# Tuning a Helical Minibinder Against a Bacterial Dehydratase Activator

A phenylalanine stands on a β-strand of the target, the bacterial activator of 2-hydroxyglutaryl-CoA dehydratase. Aliphatic side chains line the neighbouring strands, and a nearby loop carries serine and threonine. A 77-residue minibinder was designed against this surface. All structures and binding effects described here were predicted from computer models, and none was measured.

Target sequence: MHQFLVGLDIGSTTVKAIVVDAATDKTIWQDYQRHETRQPEKVLEFLRRMEADAGIAAGNTRIFVTGSGGGTIAEMIGAKFVQEVHAVPRRREAPS

Starting binder sequence: MSKPELAEYLLKILAKLYYDYETYGSVDEEKVKRFIEIVKEELKKVEESGDKDEDYKEFLESVLSLLTALLEKVEKQ

The predicted pose of the binder on its target:
Amino acid sequence: MHQFLVGLDIGSTTVKAIVVDAATDKTIWQDYQRHETRQPEKVLEFLRRMEADAGIAAGNTRIFVTGSGGGTIAEMIGAKFVQEVHAVPRRREAPS
Amino acid sequence: MSKPELAEYLLKILAKLYYDYETYGSVDEEKVKRFIEIVKEELKKVEESGDKDEDYKEFLESVLSLLTALLEKVEKQ
Repeated sequence: MHQFLVGLDIGSTTVKAIVVDAATDKTIWQDYQRHETRQPEKVLEFLRRMEADAGIAAGNTRIFVTGSGGGTIAEMIGAKFVQEVHAVPRRREAPS
Repeated sequence: MSKPELAEYLLKILAKLYYDYETYGSVDEEKVKRFIEIVKEELKKVEESGDKDEDYKEFLESVLSLLTALLEKVEKQ
């Protein structure tokens, strides 16, 4: 059972993130910023602030990653957190 | 509810539903269906407004796709 759940969306323009306290179901940290094409650096910045401000860590947190840039970022996060990342790949193919 | 508030809420709901599925092997199907409808309605509003935040539309489409995929997983199990 994880203490925290992180939701991370890497969109075409912004990175959006939330931290949820799993016991209370409350959002205890949130932010979003334009990434200015530096998605990995912005995500790492968010993760460090989540660690400092909310207390997330590899052993107590499950990270959900989505968005068009999510796959690559999920691999980066897994390498740094020694894997507790669940990346949800781009399920919405452009079926057009 | 404002666009930023709804986006954060949807991200939270999506993350929690996937966590429940992966942790317990199940999810509240009626809740998944309800949020699919909520996202569809919001996408309709976005399209009708003509005024566009492509990042927001992209996010909504992603949420809809992931909720739909989750429902399919549960129905096949």

In the starting model, L11, A15 and Y18 on the binder's first helix surrounded that phenylalanine, target F64. On the binder's third helix, D55 and E58 hydrogen-bonded to the target stretch from S12 to T14.

Every mutation was in the binder. Each variant was built on and compared with the baseline, the best design so far, and its mutations were carried forward only if it did better.

## 1. L11E, A15K and E58D

With L11E, A15K and E58D together, the modelled interface deteriorated sharply. The variant had no reliable placement on the target. Binder L11 had covered target G7, D9, I18 and F64, while binder A15 had rested against target L5 and F64. Putting charges on this largely nonpolar surface was probably costly, although shortening binder E58 may also have disturbed its hydrogen bonds to target S12.

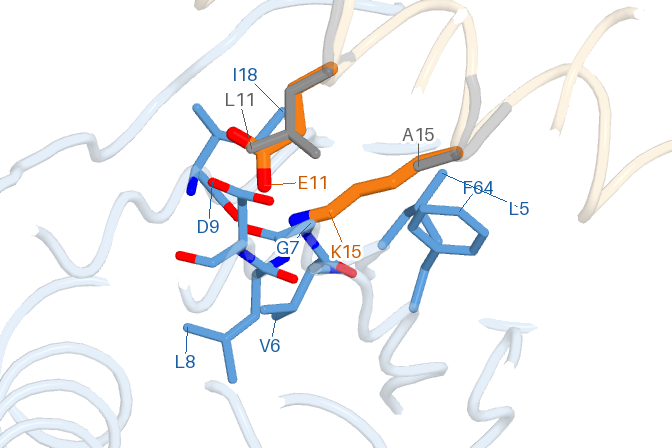
L11E and A15K laid onto the earlier design's pose near target L5, I18 and F64, with old side chains gray, new ones orange and target residues blue. Each close-up shows one of several predicted models, with close polar atoms joined by dashes; the text goes by what most predictions agree on, which may be fewer bonds.

## 2. D55T

D55T was predicted to be damaging. The aspartate had hydrogen-bonded to the backbone of target S12 and T13 and to target T14, and had formed a salt bridge with target K16. Threonine made only a hydrogen bond to target T13. A neutral hydroxyl apparently could not replace a carboxylate, which can accept several hydrogen bonds while pairing with a positive charge.

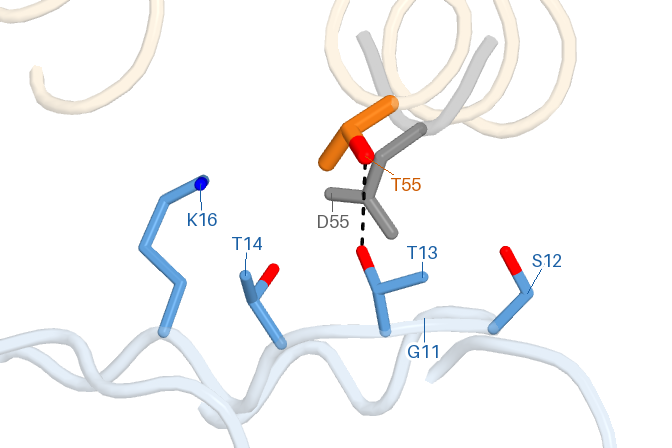
D55T beside target S12, T13, T14 and K16.

## 3. L11W

Predicted affinity fell steeply with L11W. No convincing bound arrangement emerged. Tryptophan preserved hydrophobicity, so the likely problem was shape: the space that leucine occupied over target G7, between I18 and F64, may have been too tight for a rigid double ring.

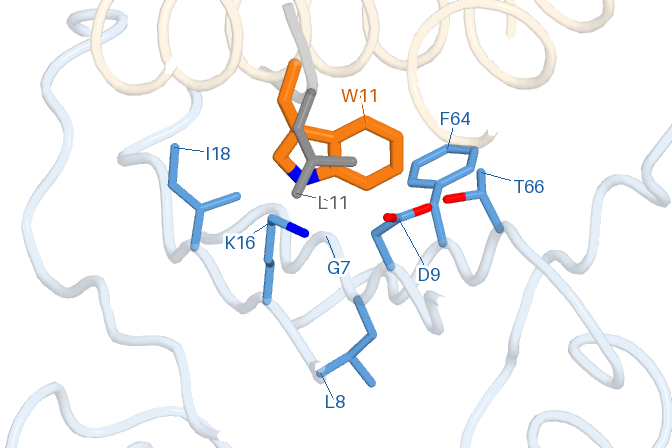
L11W among target G7, D9, I18 and F64.

## 4. E61V

E61V was predicted to be tolerated, without any clear gain, so the baseline kept its glutamate. That side chain had only grazed target R92, and valine found no consistent partner. The position seemed to contribute little to the interface.

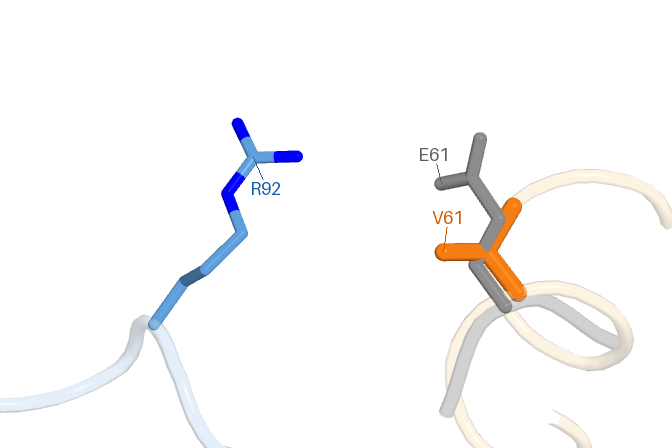
E61V near target R92.

## 5. D55Y

The modelled interaction became much weaker with D55Y. The binder could no longer be placed with confidence. Like threonine, tyrosine lacked the charge that had suited the target's S12 to T14 stretch and K16. It also brought a large ring to a compact polar site, which may explain the greater loss.

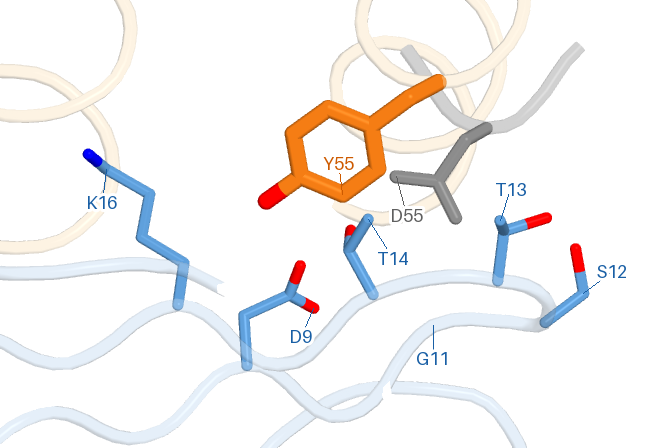
D55Y next to target S12, T13, T14 and K16.

## 6. S62N

S62N improved the modelled interface and became the new baseline. Serine had scarcely reached target T66 and G67, whereas asparagine hydrogen-bonded to T66. The longer polar side chain plausibly closed a small gap. Contacts also appeared between binder A7 and target K16, and between binder L11 and target L8.

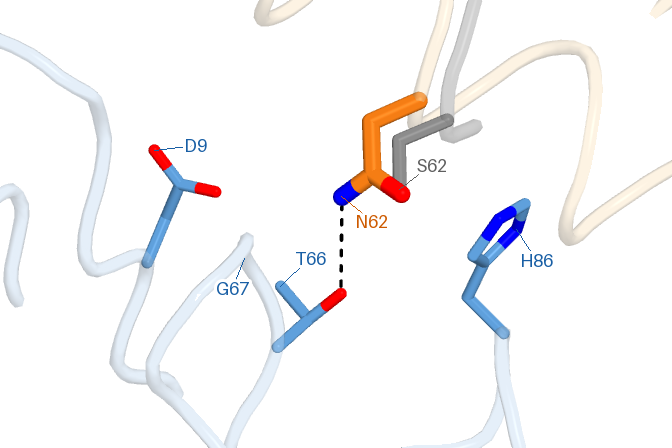
S62N near target D9, T66 and G67.

## 7. E8R, D55S and L66F

Combining E8R, D55S and L66F was predicted to be highly damaging. Binder R8 hydrogen-bonded to target Q30 but gave up the glutamate's contacts with target I18 and T27. Binder S55 retained a hydrogen bond to target T14 while losing the links to T13 and K16. Binder F66 met target F64 and V88 in place of V85, and the bond from binder N62 to target T66 disappeared. Given the earlier results, losing the aspartate probably contributed, but the mutations' effects could not be separated.

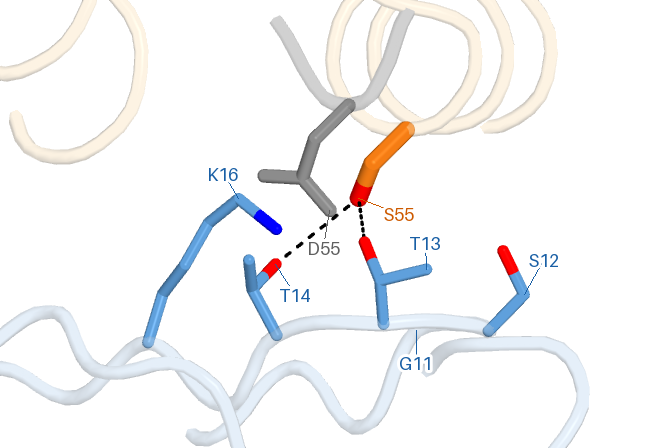
D55S alongside target T13, T14 and K16.

## 8. E22W

E22W lowered predicted affinity. In this baseline, the glutamate made only marginal contact with target R62, and tryptophan instead leaned against target H86. The contacts did not explain the loss, though removing a negative charge near an arginine may have mattered.

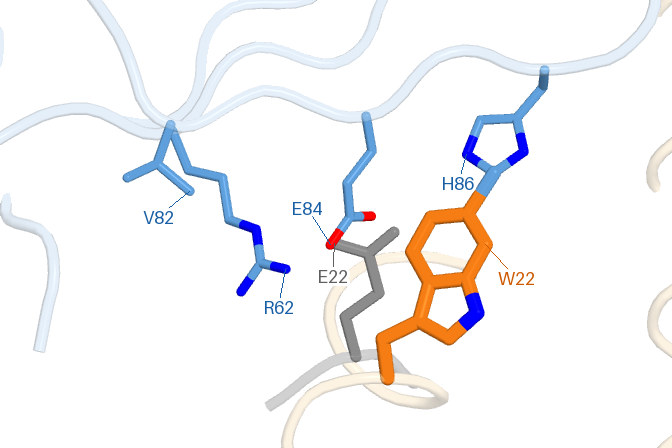
E22W near target R62 and H86.

## 9. A15I, K16R and Y19N

The modelled interaction grew stronger with A15I, K16R and Y19N, and all three joined the baseline. Binder I15 kept alanine's contacts with target L5 and F64 and extended to G7 and I18, suggesting fuller coverage of the nonpolar strands. Binder R16 stayed against target L5, adding a hydrogen bond to the backbone of target A22 and a salt bridge with target D25. Binder N19 gave up tyrosine's hydrogen bond to target H2, formed one to target R62 and lay against target L5 and F64. Each change was chemically reasonable, but the gain could only be assigned to the group.

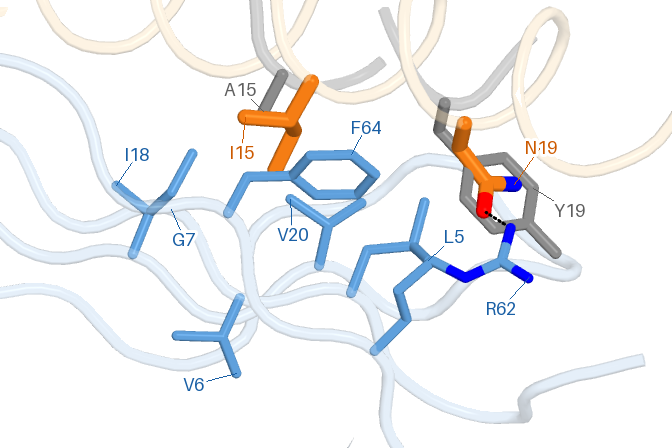
A15I and Y19N with target L5, G7, I18, R62 and F64.

## 10. P4T, E8T and E22W

A large drop in predicted affinity followed P4T, E8T and E22W. Binder T4 touched target Y32, where proline had merely brushed target K16. Binder T8 contacted target Q30 and lacked the glutamate's hydrogen bond to target T27. Binder W22 met target F64 and H86, just as the glutamate had. Farther away, binder E58 lost its bond to the backbone of target S12. E22W had been unfavourable alone on an earlier baseline, but its share here was uncertain.

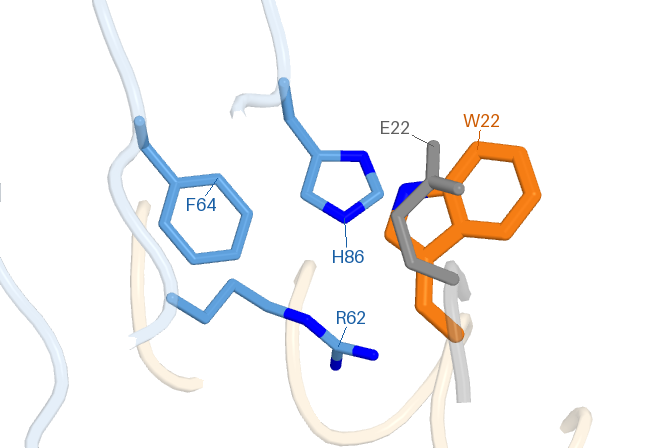
E22W beside target R62, F64 and H86.

## 11. Y18R

The modelled interface deteriorated with Y18R. Tyrosine had spanned target F64 and V88, while arginine held only F64, and binder D55 lost its hydrogen bond to target T14. A flexible, charged side chain was probably a poorer cover for these hydrophobic residues than a broad ring.

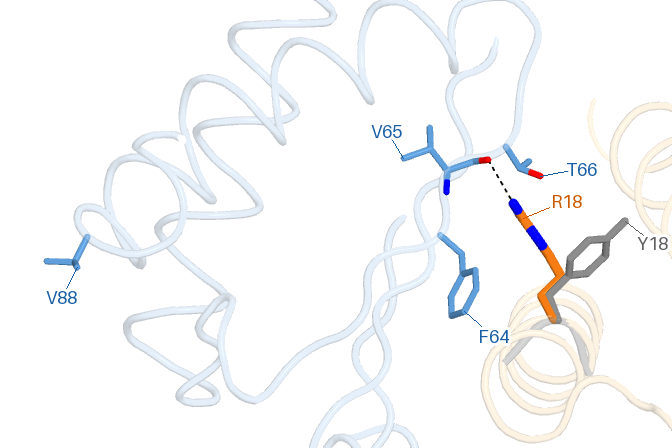
Y18R near target F64 and V88.

## 12. P4S, E58Q and F59M

P4S, E58Q and F59M together weakened the modelled interaction. Binder position 4 remained in faint contact with target K16. Binder Q58 had no lasting partner, whereas the glutamate had hydrogen-bonded to target S12, including its backbone. Binder M59 only skimmed target D9, against which the phenylalanine had rested. Either loss could have accounted for the result, and a new bond from binder D55 to target S12 did not make up for it.

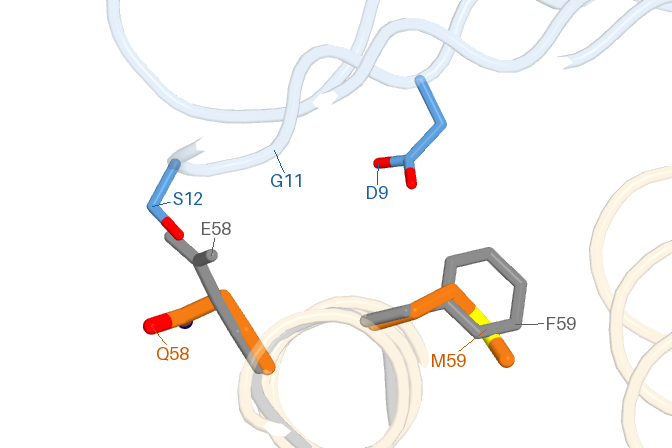
E58Q and F59M facing target D9, G11 and S12.

## 13. E22M, D55L and F59E

The set E22M, D55L and F59E was predicted to be severely damaging. No dependable binding position was found. Leucine could not make the hydrogen bonds that binder D55 had made with target S12, T13 and T14. A glutamate at binder position 59 would also have faced the like charge of target D9. Both were plausible causes, and the effect of replacing binder E22 beside target F64 and H86 remained unknown.

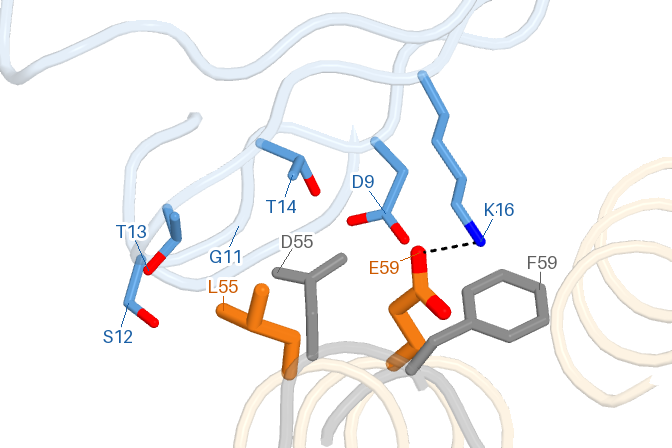
D55L and F59E by target D9, S12, T13 and T14.

## 14. L14M

Predicted affinity fell markedly with L14M. Leucine had made only light contact with target T66, and methionine made similarly light contact with target F64. Binder E8 lost its packing against target T27 and binder T23 its hydrogen bond to target R62, though other contacts formed. These shifts did not readily explain so large a loss. The leucine may have helped support the binder's own helical arrangement.

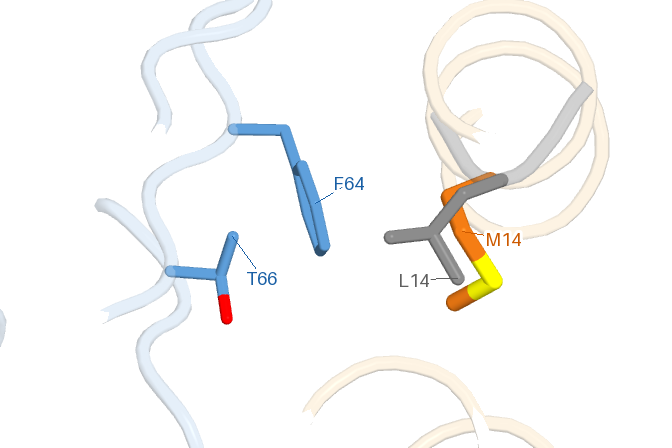
L14M near target F64 and T66.

## 15. Y18V

Y18V made the modelled interaction weaker. Valine touched target F64 and V82 but not V88, which also lost contact with binder L66. New polar links, including a salt bridge from binder E22 to target K80, did not compensate. Since both arginine and valine had lost V88, tyrosine's advantage probably lay in spanning it and F64 together.

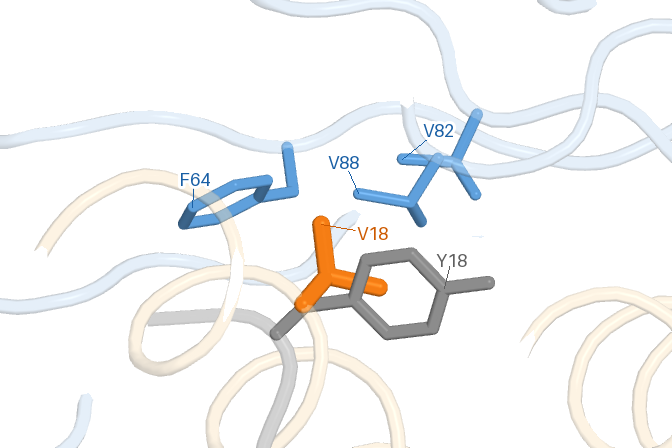
Y18V with target F64, V82 and V88.

## 16. A7S, E22N and N62Q

Under A7S, E22N and N62Q, the modelled interface deteriorated substantially. Binder S7 stayed against target K16. Binder N22 traded target F64 and H86 for contact with R62 and a hydrogen bond to E84. Binder Q62 bonded to target T66 and touched G67 and V88, whereas asparagine in this baseline had only grazed target D9 and G67. However, binder Y18 lost target V88 and binder N19 lost its bond to target R62. The local gains may have come at the expense of the first helix's fit.

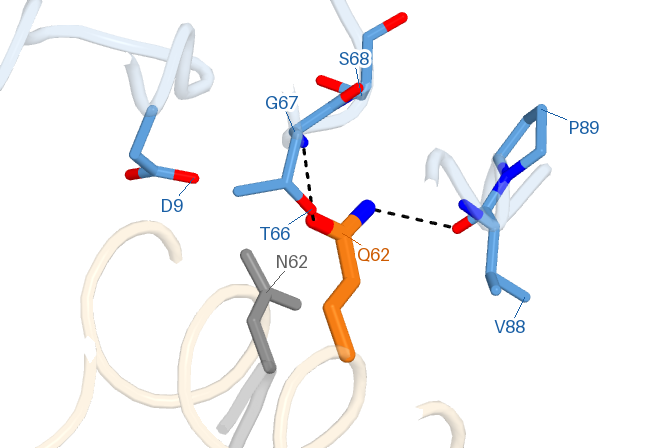
N62Q among target D9, T66, G67 and V88.

## 17. L66A

L66A was predicted to be advantageous and entered the baseline. Leucine had contacted target T66, V88 and P89, and alanine kept only V88. In exchange, binder A69 reached target P89 and binder E58 reached target G11. Removing bulk may have let the third helix settle more comfortably against the target.

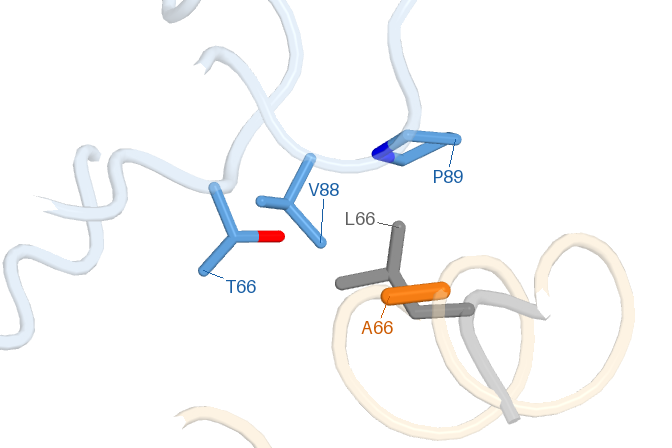
L66A beside target T66, V88 and P89.

## 18. I15M

With I15M, predicted affinity fell. Methionine kept isoleucine's contacts with target L5, V6, G7, I18 and F64 and added V20, so lost contacts were not the explanation. The compact, branched isoleucine may have fitted better, or methionine may have paid more to immobilize its flexible chain.

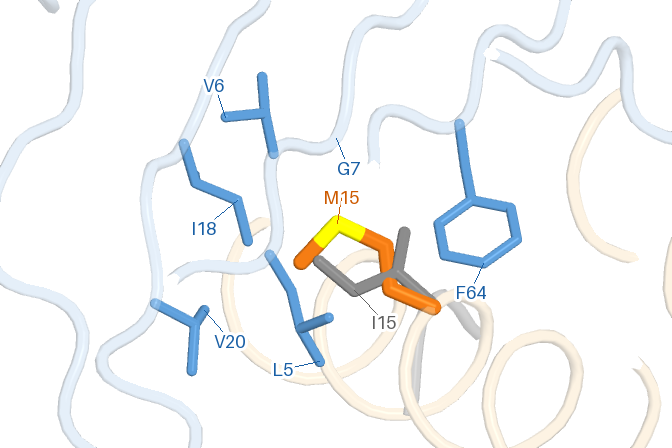
I15M over target L5, G7, I18, V20 and F64.

## The resulting design

The best design was variant 17, carrying A15I, K16R, Y19N, S62N and L66A. Its interface was modelled with confidence, and its predicted binding was far better than that of the starting design.

Final binder sequence: MSKPELAEYLLKILIRLYNDYETYGSVDEEKVKRFIEIVKEELKKVEESGDKDEDYKEFLENVLSALTALLEKVEKQ

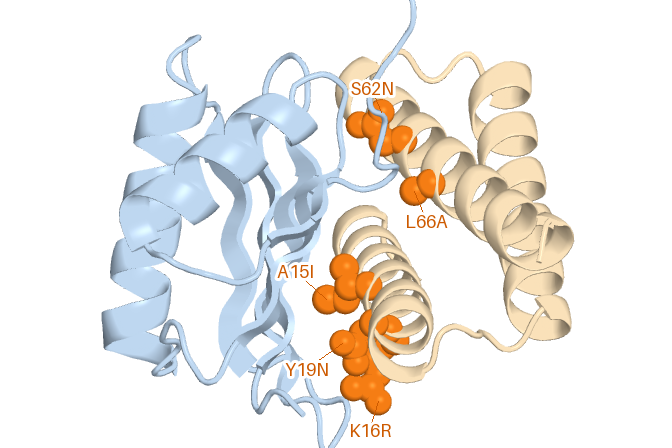
The whole final complex, with the target pale blue, the binder pale orange and the side chains that differ from the start as orange spheres.

## What this target wants from a binder

The predictions favoured well-fitted hydrophobic side chains over target L5, G7, I18 and F64. That meant leucine at binder position 11, isoleucine at 15 and a tyrosine at 18 that spanned target F64 and V88. Binder L14 was also worth keeping, despite its slight direct contact.

At the target's S12 to T14 stretch, the models preferred carboxylates. Binder D55 had the clearest support, since every variant replacing it fared worse, while the evidence for E58 and its neighbour F59 came only from combined mutations. Farther along that helix, they favoured alanine at binder position 66, near target V88, and asparagine at 62, which in the final model hydrogen-bonded to target D9.

Around the hydrophobic centre, the best model paired binder R16 with target D25, binder N19 with target R62 and binder E8 with target T27, though none of these was tested alone. The predictions argued against tryptophan at binder positions 11 and 22, methionine at 14 and 15, loss of the ring at 18 or the carboxylate at 55, and probably charges over the nonpolar strands.